Biochemist: The site on this DUF493 domain-containing protein from Succinimonas pairs a polar, lysine- and arginine-rich loop with hydrophobic strand residues. How does an antibody Fv accommodate both?
The target is MIAAAFGEVLNFPCSVKFRFIGENSGELHDNVRKFFTEDLRIVPAEIAPGRISKNGRYLTLNVTVEVSSEDMMNTVYREGARVPLVVHVL
The starting Fv is VH: QVQLQQSGAELVRPGTSVKVSCKASGYDFRSDAIQWIKQRPGQGLEWIGVILPGYGVTDYNANFKGKATLTADKSSSIVYMQLSSLTSDDSAVYFCARSGEKKRYGFHYWGQGTTLTVSS VL: DVVMTQTPLSLPVSLGDQASISCSSSQSVVDFDGDTQVHWYLQKPGQSPKLLIYKVSNRASGVPDRFSGSGSGTYFTLKISRVEAEDLGVYFCSQDTRDSITFGGGTKLEIK

Predicted structure:
Amino acid sequence: MIAAAFGEVLNFPCSVKFRFIGENSGELHDNVRKFFTEDLRIVPAEIAPGRISKNGRYLTLNVTVEVSSEDMMNTVYREGARVPLVVHVL
Amino acid sequence: QVQLQQSGAELVRPGTSVKVSCKASGYDFRSDAIQWIKQRPGQGLEWIGVILPGYGVTDYNANFKGKATLTADKSSSIVYMQLSSLTSDDSAVYFCARSGEKKRYGFHYWGQGTTLTVSS
Amino acid sequence: DVVMTQTPLSLPVSLGDQASISCSSSQSVVDFDGDTQVHWYLQKPGQSPKLLIYKVSNRASGVPDRFSGSGSGTYFTLKISRVEAEDLGVYFCSQDTRDSITFGGGTKLEIK
């Protein structure tokens, strides 16, 4: 947690939208939700469908979540890519 | 057993719109993507767009943006394609096809096709 | 756009002949999974296309073993070892990646 000054200190907590690109399967949404709720112990404000790939095999889920630190952001990018069915986190 | 049943042939005037349906059965309507393909004689097969009916998300071939609109009715398991501002170039057979399910590559299941004739 | 170029446009045969159809892509057709996403379909008159071969060389369910697919990079081939009457029609290659879906122009397999 950081208490940075305004502009520089009070940027946290902030709302961030992460893009989870994964295999289009009925389990993808729950896998991503559980990553946040169970592994990170955070409830996302929203998990919403984004894009479907042209061949229909890949789905983007847009996850809006309050981020408390840069370390948390880096953890999402790193550990989120290891979630079952997830291919990329952007 | 997966079946895709399309609506019947259409004869329409230029400048109008038409709505073609594709009723899906025997598969998970929530997770399976539905593709639309156009076929004119001598022009082969052309991809129009995709819909993931469970989420209502779509993508389109750039050549069909503004021409085709894909929608779904989850309660009836029907996908619709609307074609607008019809011209003779839109006369073709239109197919729906299933894609997107894990372990399925290529289009395994096709509707029977809907013939559209746009006559002046 | 990925262009799929198919040859020949017409392939006259006698029953029992071997047939070979080629398809090339203007660029790579490898998707996120690292697999080459080239497929072959047969369309008989008045019918929908039917999948024969997926991912270059895999026969779809119910497709006889006289059909085989091969290729790598940007060049692909469909072979029919002994043509039967039910094999006549128009063959299409295709590619379907996350970014693009395109079809070859078709090859009509017909009796001499």

Structural biologist: All structures and outcomes here are computed, and only experiments could confirm them. Numbering is sequential along each chain. Binder residues are marked heavy or light; the rest belong to the target.

Biochemist: Light F32 in CDR-L1 packs against target Y58, V87 and H88. Would light F32→Y hurt binding?

Structural biologist: No, it's predicted to help. Tyrosine keeps those partners, so the contacts don't explain the gain, though its hydroxyl may suit a partly polar patch. This variant becomes the parent, the best design so far.

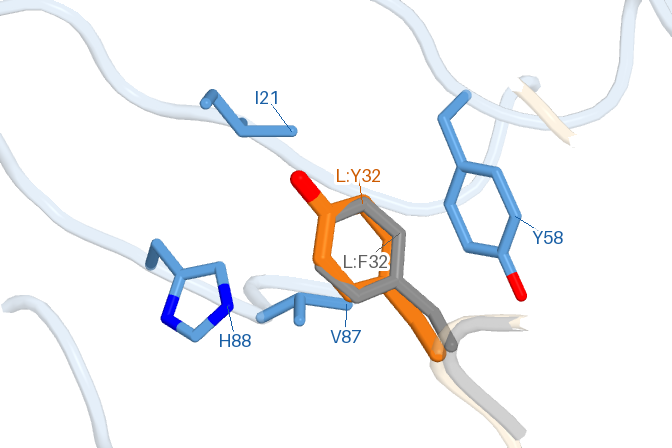
Light F32→Y by I21, Y58, V87 and H88, with the old side chain gray, the new orange and the target blue. These views use one predicted model apiece and draw its polar contacts as dashes; some don't hold up in repeat predictions, and the text doesn't count them.

Biochemist: Heavy S31 touches N24 and S25, heavy V57 touches P49 and I52, and heavy R104's backbone hydrogen-bonds to R57. Is binding worse or better with heavy S31→V, V57→K and R104→K?

Structural biologist: Worse, by prediction. Heavy V31 loses S25, heavy K104 has no steady partner, and heavy K57 adds G50. Charge beside hydrophobic P49 and I52 may be costly.

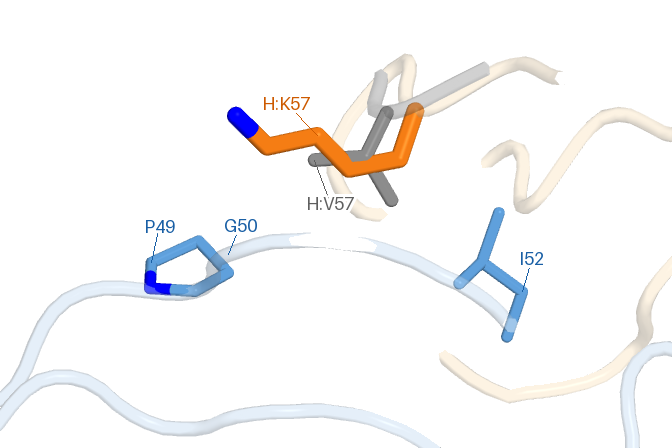
Heavy V57→K by P49, G50 and I52.

Biochemist: Light R98 in CDR-L3 hydrogen-bonds to K54, backbone to backbone. Does light R98→E, with light Y32→F and heavy S31→T, strengthen or weaken the complex?

Structural biologist: It's expected to weaken it. Light E98 keeps that bond and touches S53 and Y58, but light D31 loses N55 and Y58, and light D33 sits near like-charged E23. Removing the helpful hydroxyl probably contributes.

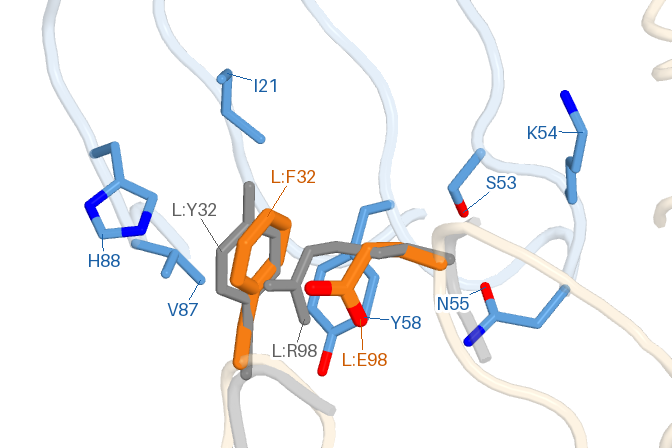
Light Y32→F and R98→E by I21, K54, Y58 and H88.

Biochemist: Heavy Q35 hydrogen-bonds to K54's backbone, heavy K102 has no steady partner, and light I101 touches K54 and N55. Would a variant with heavy Q35→L, heavy K102→R and light I101→V beat the parent?

Structural biologist: Most likely, yes, and it becomes the parent. Heavy L35 trades the hydrogen bond for packing on N55, heavy R102 reaches L85, and light V101 keeps both partners. Light D33 gains a salt bridge with R57. The loop may fit more snugly, though no single swap can claim credit.

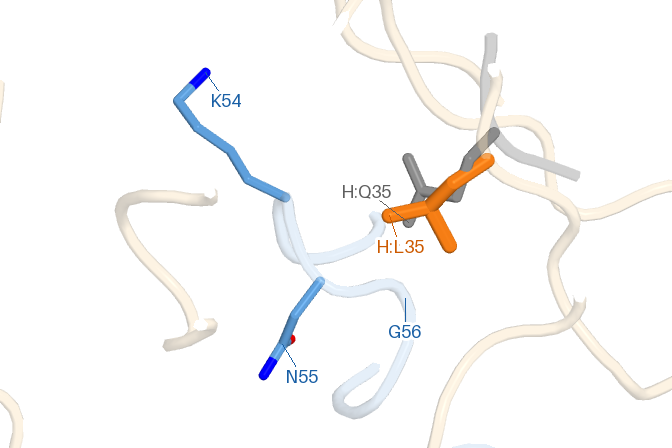
Heavy Q35→L by K54, N55 and G56.

Biochemist: Heavy V50 and light V101 both touch K54, and heavy S31's backbone bonds to N24. With heavy V50→L, light V101→F and heavy S31→V, does the variant bind less well?

Structural biologist: Yes, far less well in the prediction. No reliable pose emerges, so contacts can't be read. Two larger side chains plausibly crowd K54.

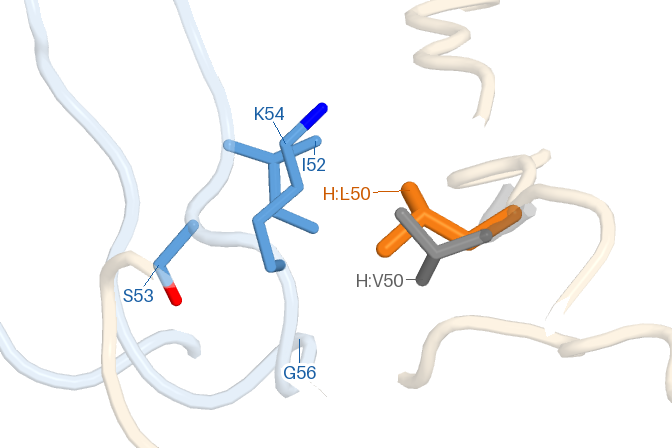
Heavy V50→L by I52, S53, K54 and G56.

Biochemist: Heavy Y55 in CDR-H2 rests on P49 and L59, light D33 pairs with R57, and light R98 bonds to K54. Would heavy Y55→W, light D33→V and light R98→L be a gain or a loss?

Structural biologist: A large predicted loss. Tryptophan exchanges L59 for H29, and valine only grazes V87, while leucine keeps the backbone bond. Poorer ring fit and the missing salt bridge could both matter.

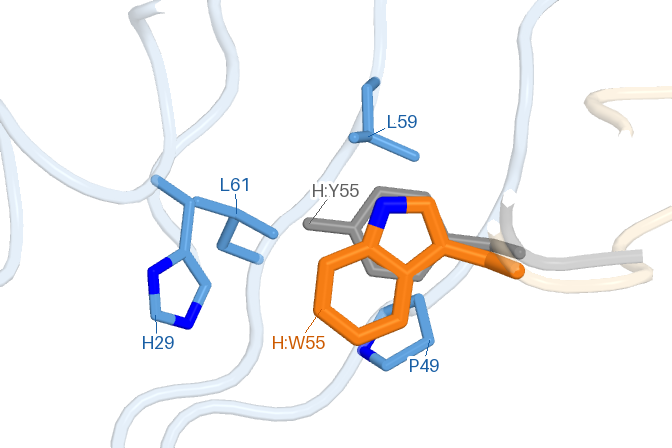
Heavy Y55→W by H29, P49 and L59.

Biochemist: Heavy S99 in CDR-H3 lies against G56, and heavy E101 has no steady partner. Would heavy S99→Y and E101→Q, along with heavy Y55→V, hurt binding?

Structural biologist: Yes, they're predicted to hurt badly. Heavy V55 keeps P49 but loses L59, and heavy Y99 packs on R57 instead of G56. Valine seems too short, and tyrosine may be too bulky beside the loop.

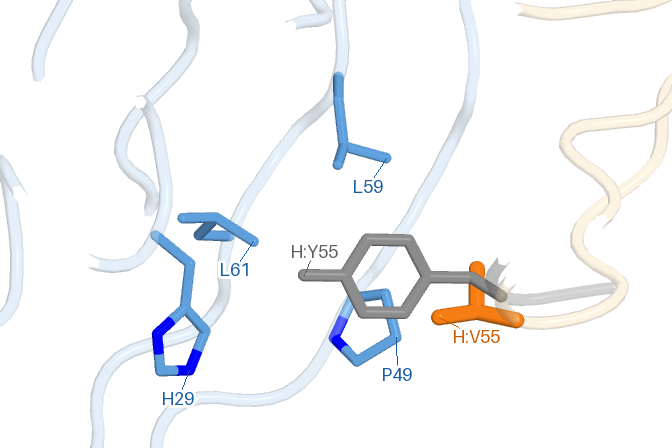
Heavy Y55→V by H29, P49 and L59.

Biochemist: Heavy R102 touches L85, while light R98 and V101 meet K54. Is binding worse or better with heavy R102→K, light R98→E and light V101→I?

Structural biologist: Much worse, as modelled. Light E98 adds a backbone bond to R51, but heavy K102 loses L85 and light D96 loses its hydrogen bonds to N55. A loosened hold on the loop may be responsible.

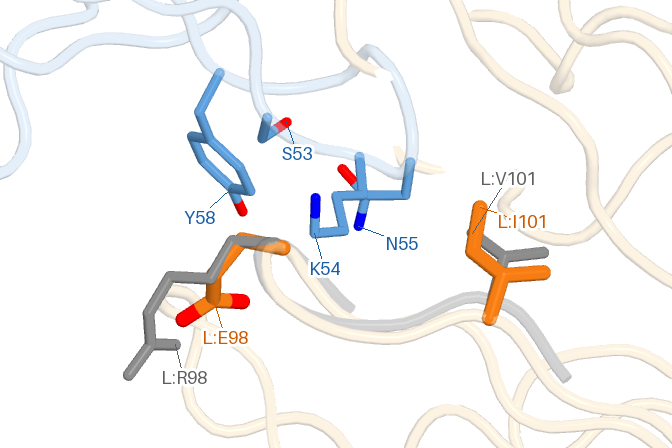
Light R98→E and V101→I by S53, K54, N55 and Y58.

Biochemist: Heavy S31 meets N24, heavy S99 meets G56, and light D33 meets R57. Do heavy S31→I, heavy S99→N and light D33→P strengthen or weaken the complex?

Structural biologist: They weaken it, the prediction says. Isoleucine adds G26 and asparagine bonds to N55's backbone, but proline gives up R57 and light Y32 loses H88. Proline's restricted backbone may distort CDR-L1.

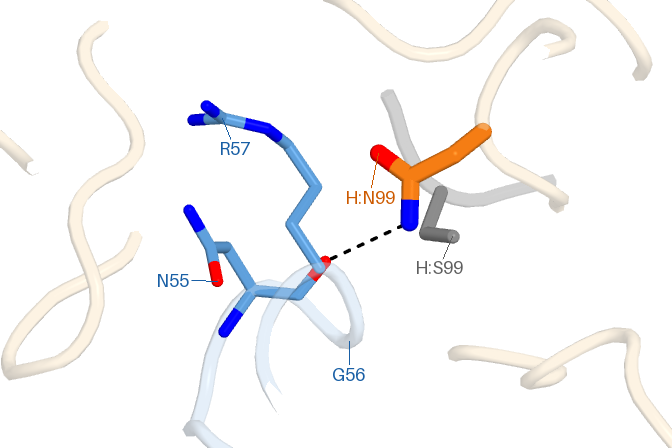
Heavy S99→N by N55, G56 and R57.

Biochemist: Light Y32 now also touches I21, heavy R102 rests on L85, and heavy H108 has no steady partner. If built, would a variant with light Y32→F, heavy R102→K and heavy H108→K beat the parent?

Structural biologist: Probably not; it would fall short. Heavy K102 forms a salt bridge with E27, heavy K108 finds no partner, and light F32 loses I21. That fits the earlier preference for tyrosine.

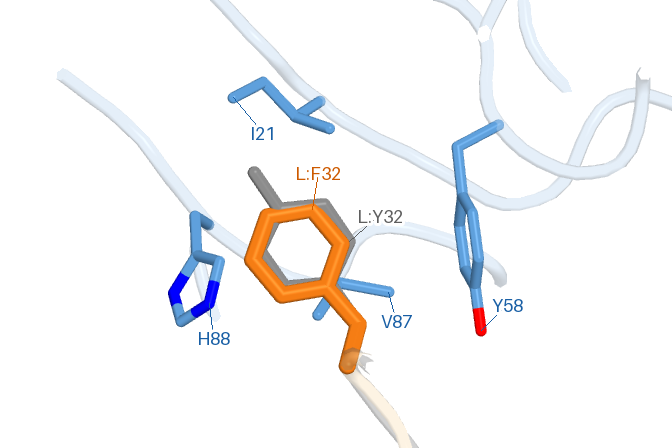
Light Y32→F by I21, Y58, V87 and H88.

Biochemist: Take heavy E101→D, at a position without steady contacts, plus heavy R102→K at L85 and light R98→E at K54. Does that variant bind less well?

Structural biologist: Yes, less well by prediction. Both new heavy residues only brush the target. Light E98 keeps its backbone bond, but light D31 loses N55 and light D33 again nears E23. Extra negative charge may unsettle these aspartates.

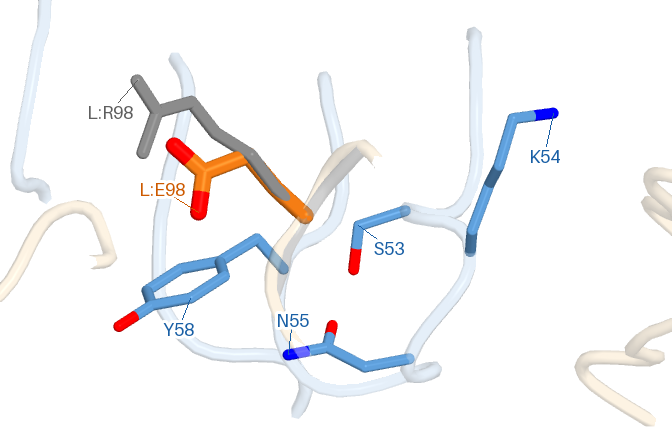
Light R98→E by S53, K54, N55 and Y58.

Biochemist: Heavy V57 touches I52, heavy R102 touches L85, and light V101 touches K54 and N55. Would heavy V57→I, heavy R102→K and light V101→I be a gain or a loss?

Structural biologist: A computed loss. Heavy I57 adds R51 and light I101 keeps its partners, but heavy K102 has none. Every variant restoring this lysine falls short, suggesting arginine's broader, longer side chain fits better, though that swap never comes alone.

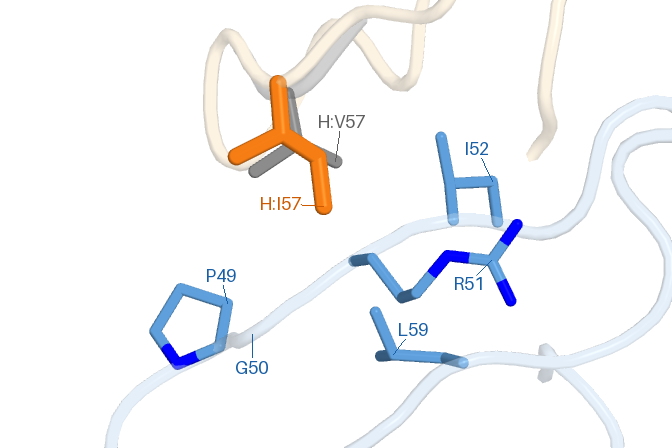
Heavy V57→I by P49, R51 and I52.

Biochemist: Heavy D59 in CDR-H2 forms a salt bridge with K54, while heavy G54 and K103 lack steady contacts. Would heavy G54→E, D59→E and K103→E hurt binding?

Structural biologist: No, they should help, and this becomes the parent. Heavy E59 pairs with R51 instead and packs on I52, heavy E103 brushes R57, and heavy E54 stays free. Heavy R102 moves from L85 to a salt bridge with E27. Added negative charge probably suits the basic loop, but the three contributions can't be separated.

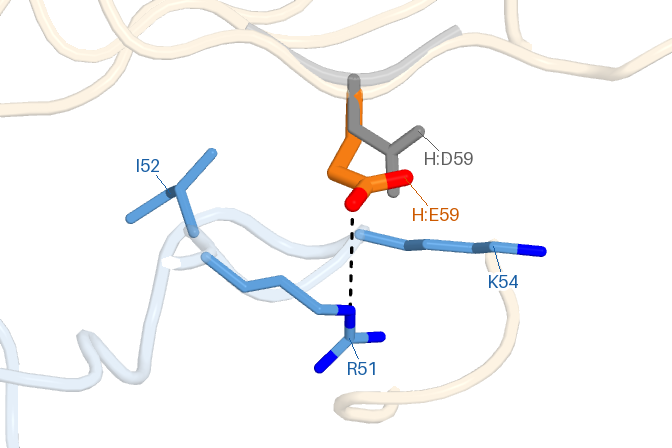
Heavy D59→E by R51, I52 and K54.

Biochemist: Heavy A33 in CDR-H1 lies against G56, heavy T58 grazes I52, and light T97 grazes K54 and N55. Is binding worse or better with heavy A33→H, heavy T58→V and light T97→N?

Structural biologist: Predicted to be far worse. Histidine bonds to the backbone of N55 and G56, and asparagine bonds to N55. Yet heavy R102 loses E27, light V101 loses K54, and light D96 loses a bond to N55. The bulky ring may displace the loop.

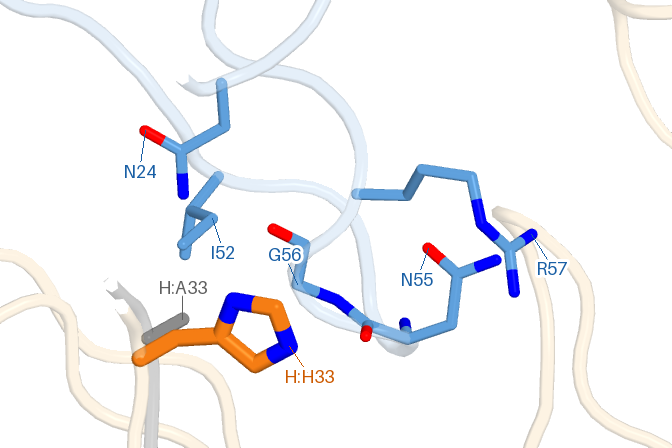
Heavy A33→H by N55, G56 and R57.

Biochemist: Heavy F107 in CDR-H3 only brushes N55. Does heavy F107→L strengthen or weaken the complex?

Structural biologist: Neither appreciably, as modelled, so the parent stays. Leucine makes no steady contact. Light D31 and D96 gain salt bridges with R57 while heavy R102 loses E27, changes that may offset each other.

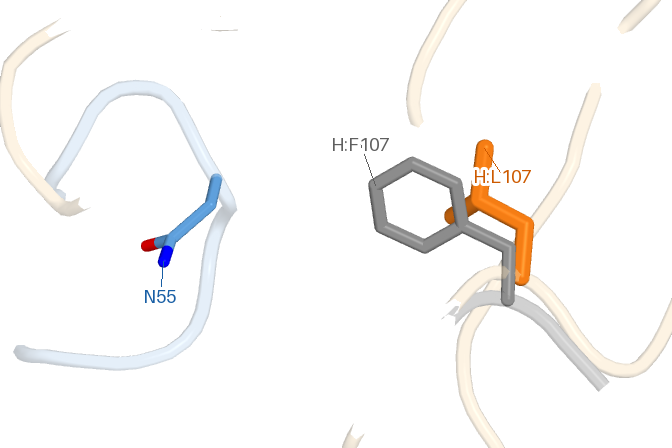
Heavy F107→L by N55.

Biochemist: Heavy R102 pairs with E27 and bonds through its backbone to R57, heavy D32 grazes N24, and light T97 grazes the loop. Would a variant with heavy R102→V, heavy D32→M and light T97→N beat the parent?

Structural biologist: Probably not; it's expected to bind less well. Light N97's backbone bonds to N55, but neither new heavy residue holds the target. Losing the arginine's contacts is a plausible cause.

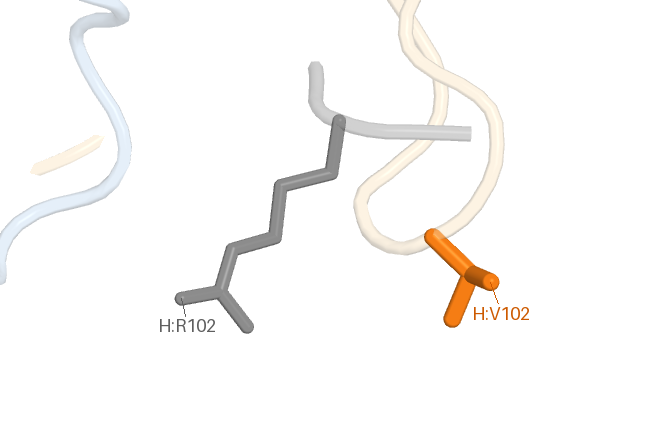
Heavy R102→V, with the old binder laid onto the new pose and no target residue close enough to draw.

Biochemist: With heavy Y55→F at P49 and L59, heavy R102→D at E27 and R57, and light T97→N beside N55, does the variant bind less well?

Structural biologist: Yes, that's the prediction. Phenylalanine keeps both partners and the light chain gains polar contacts with N55 and R57, but heavy D102 has no steady partner. Aspartate is short and would repel E27, which may outweigh those gains.

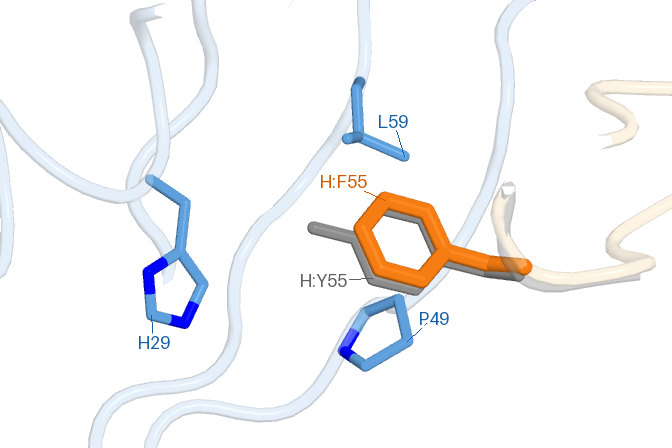
Heavy Y55→F by H29, P49 and L59.

Biochemist: Which design is best overall?

Structural biologist: The one carrying light F32→Y and I101→V with heavy Q35→L, G54→E, D59→E, K102→R and K103→E. It has a confidently modelled interface and is predicted to bind far better than the start.
Its sequence is VH: QVQLQQSGAELVRPGTSVKVSCKASGYDFRSDAILWIKQRPGQGLEWIGVILPEYGVTEYNANFKGKATLTADKSSSIVYMQLSSLTSDDSAVYFCARSGERERYGFHYWGQGTTLTVSS VL: DVVMTQTPLSLPVSLGDQASISCSSSQSVVDYDGDTQVHWYLQKPGQSPKLLIYKVSNRASGVPDRFSGSGSGTYFTLKISRVEAEDLGVYFCSQDTRDSVTFGGGTKLEIK

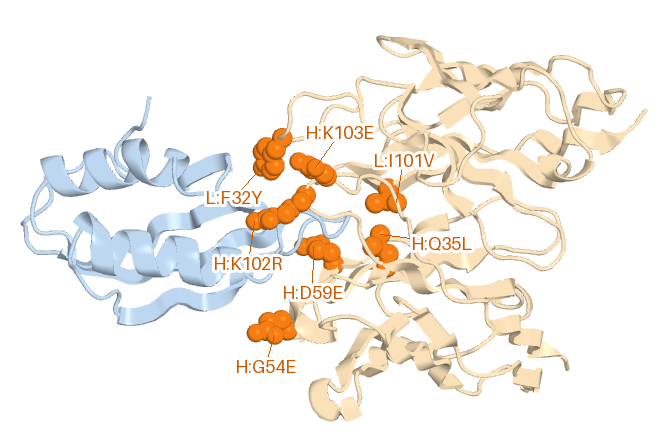
The final complex, with the target pale blue, the binder pale orange and side chains differing from the start as orange spheres.

Biochemist: So what does this target want from a binder?

Structural biologist: The predictions favor a close fit around the target loop from K54 to R57. Heavy W47, heavy V50 and light V101 pack on K54, whose backbone bonds to light R98. Heavy L35 packs on N55, and light D31 and D96 hydrogen-bond to it. Small heavy A33 and S99 leave room for G56, while heavy Y105 lies against R57.

On the flanks, they favor tyrosine at light 32 for I21, Y58, V87 and H88, and hydrophobic heavy L52, Y55 and V57 for P49, I52 and L59. Charges appear best placed as in heavy E59 facing R51 and heavy R102 facing E27.

They argue against extra bulk around the loop, a much smaller or larger residue at heavy 55, glutamate at light 98, and replacing heavy R102 or light D33. Most of those lessons come from combined swaps, so they remain inferences, and a new hydrogen bond alone doesn't ensure better predicted binding.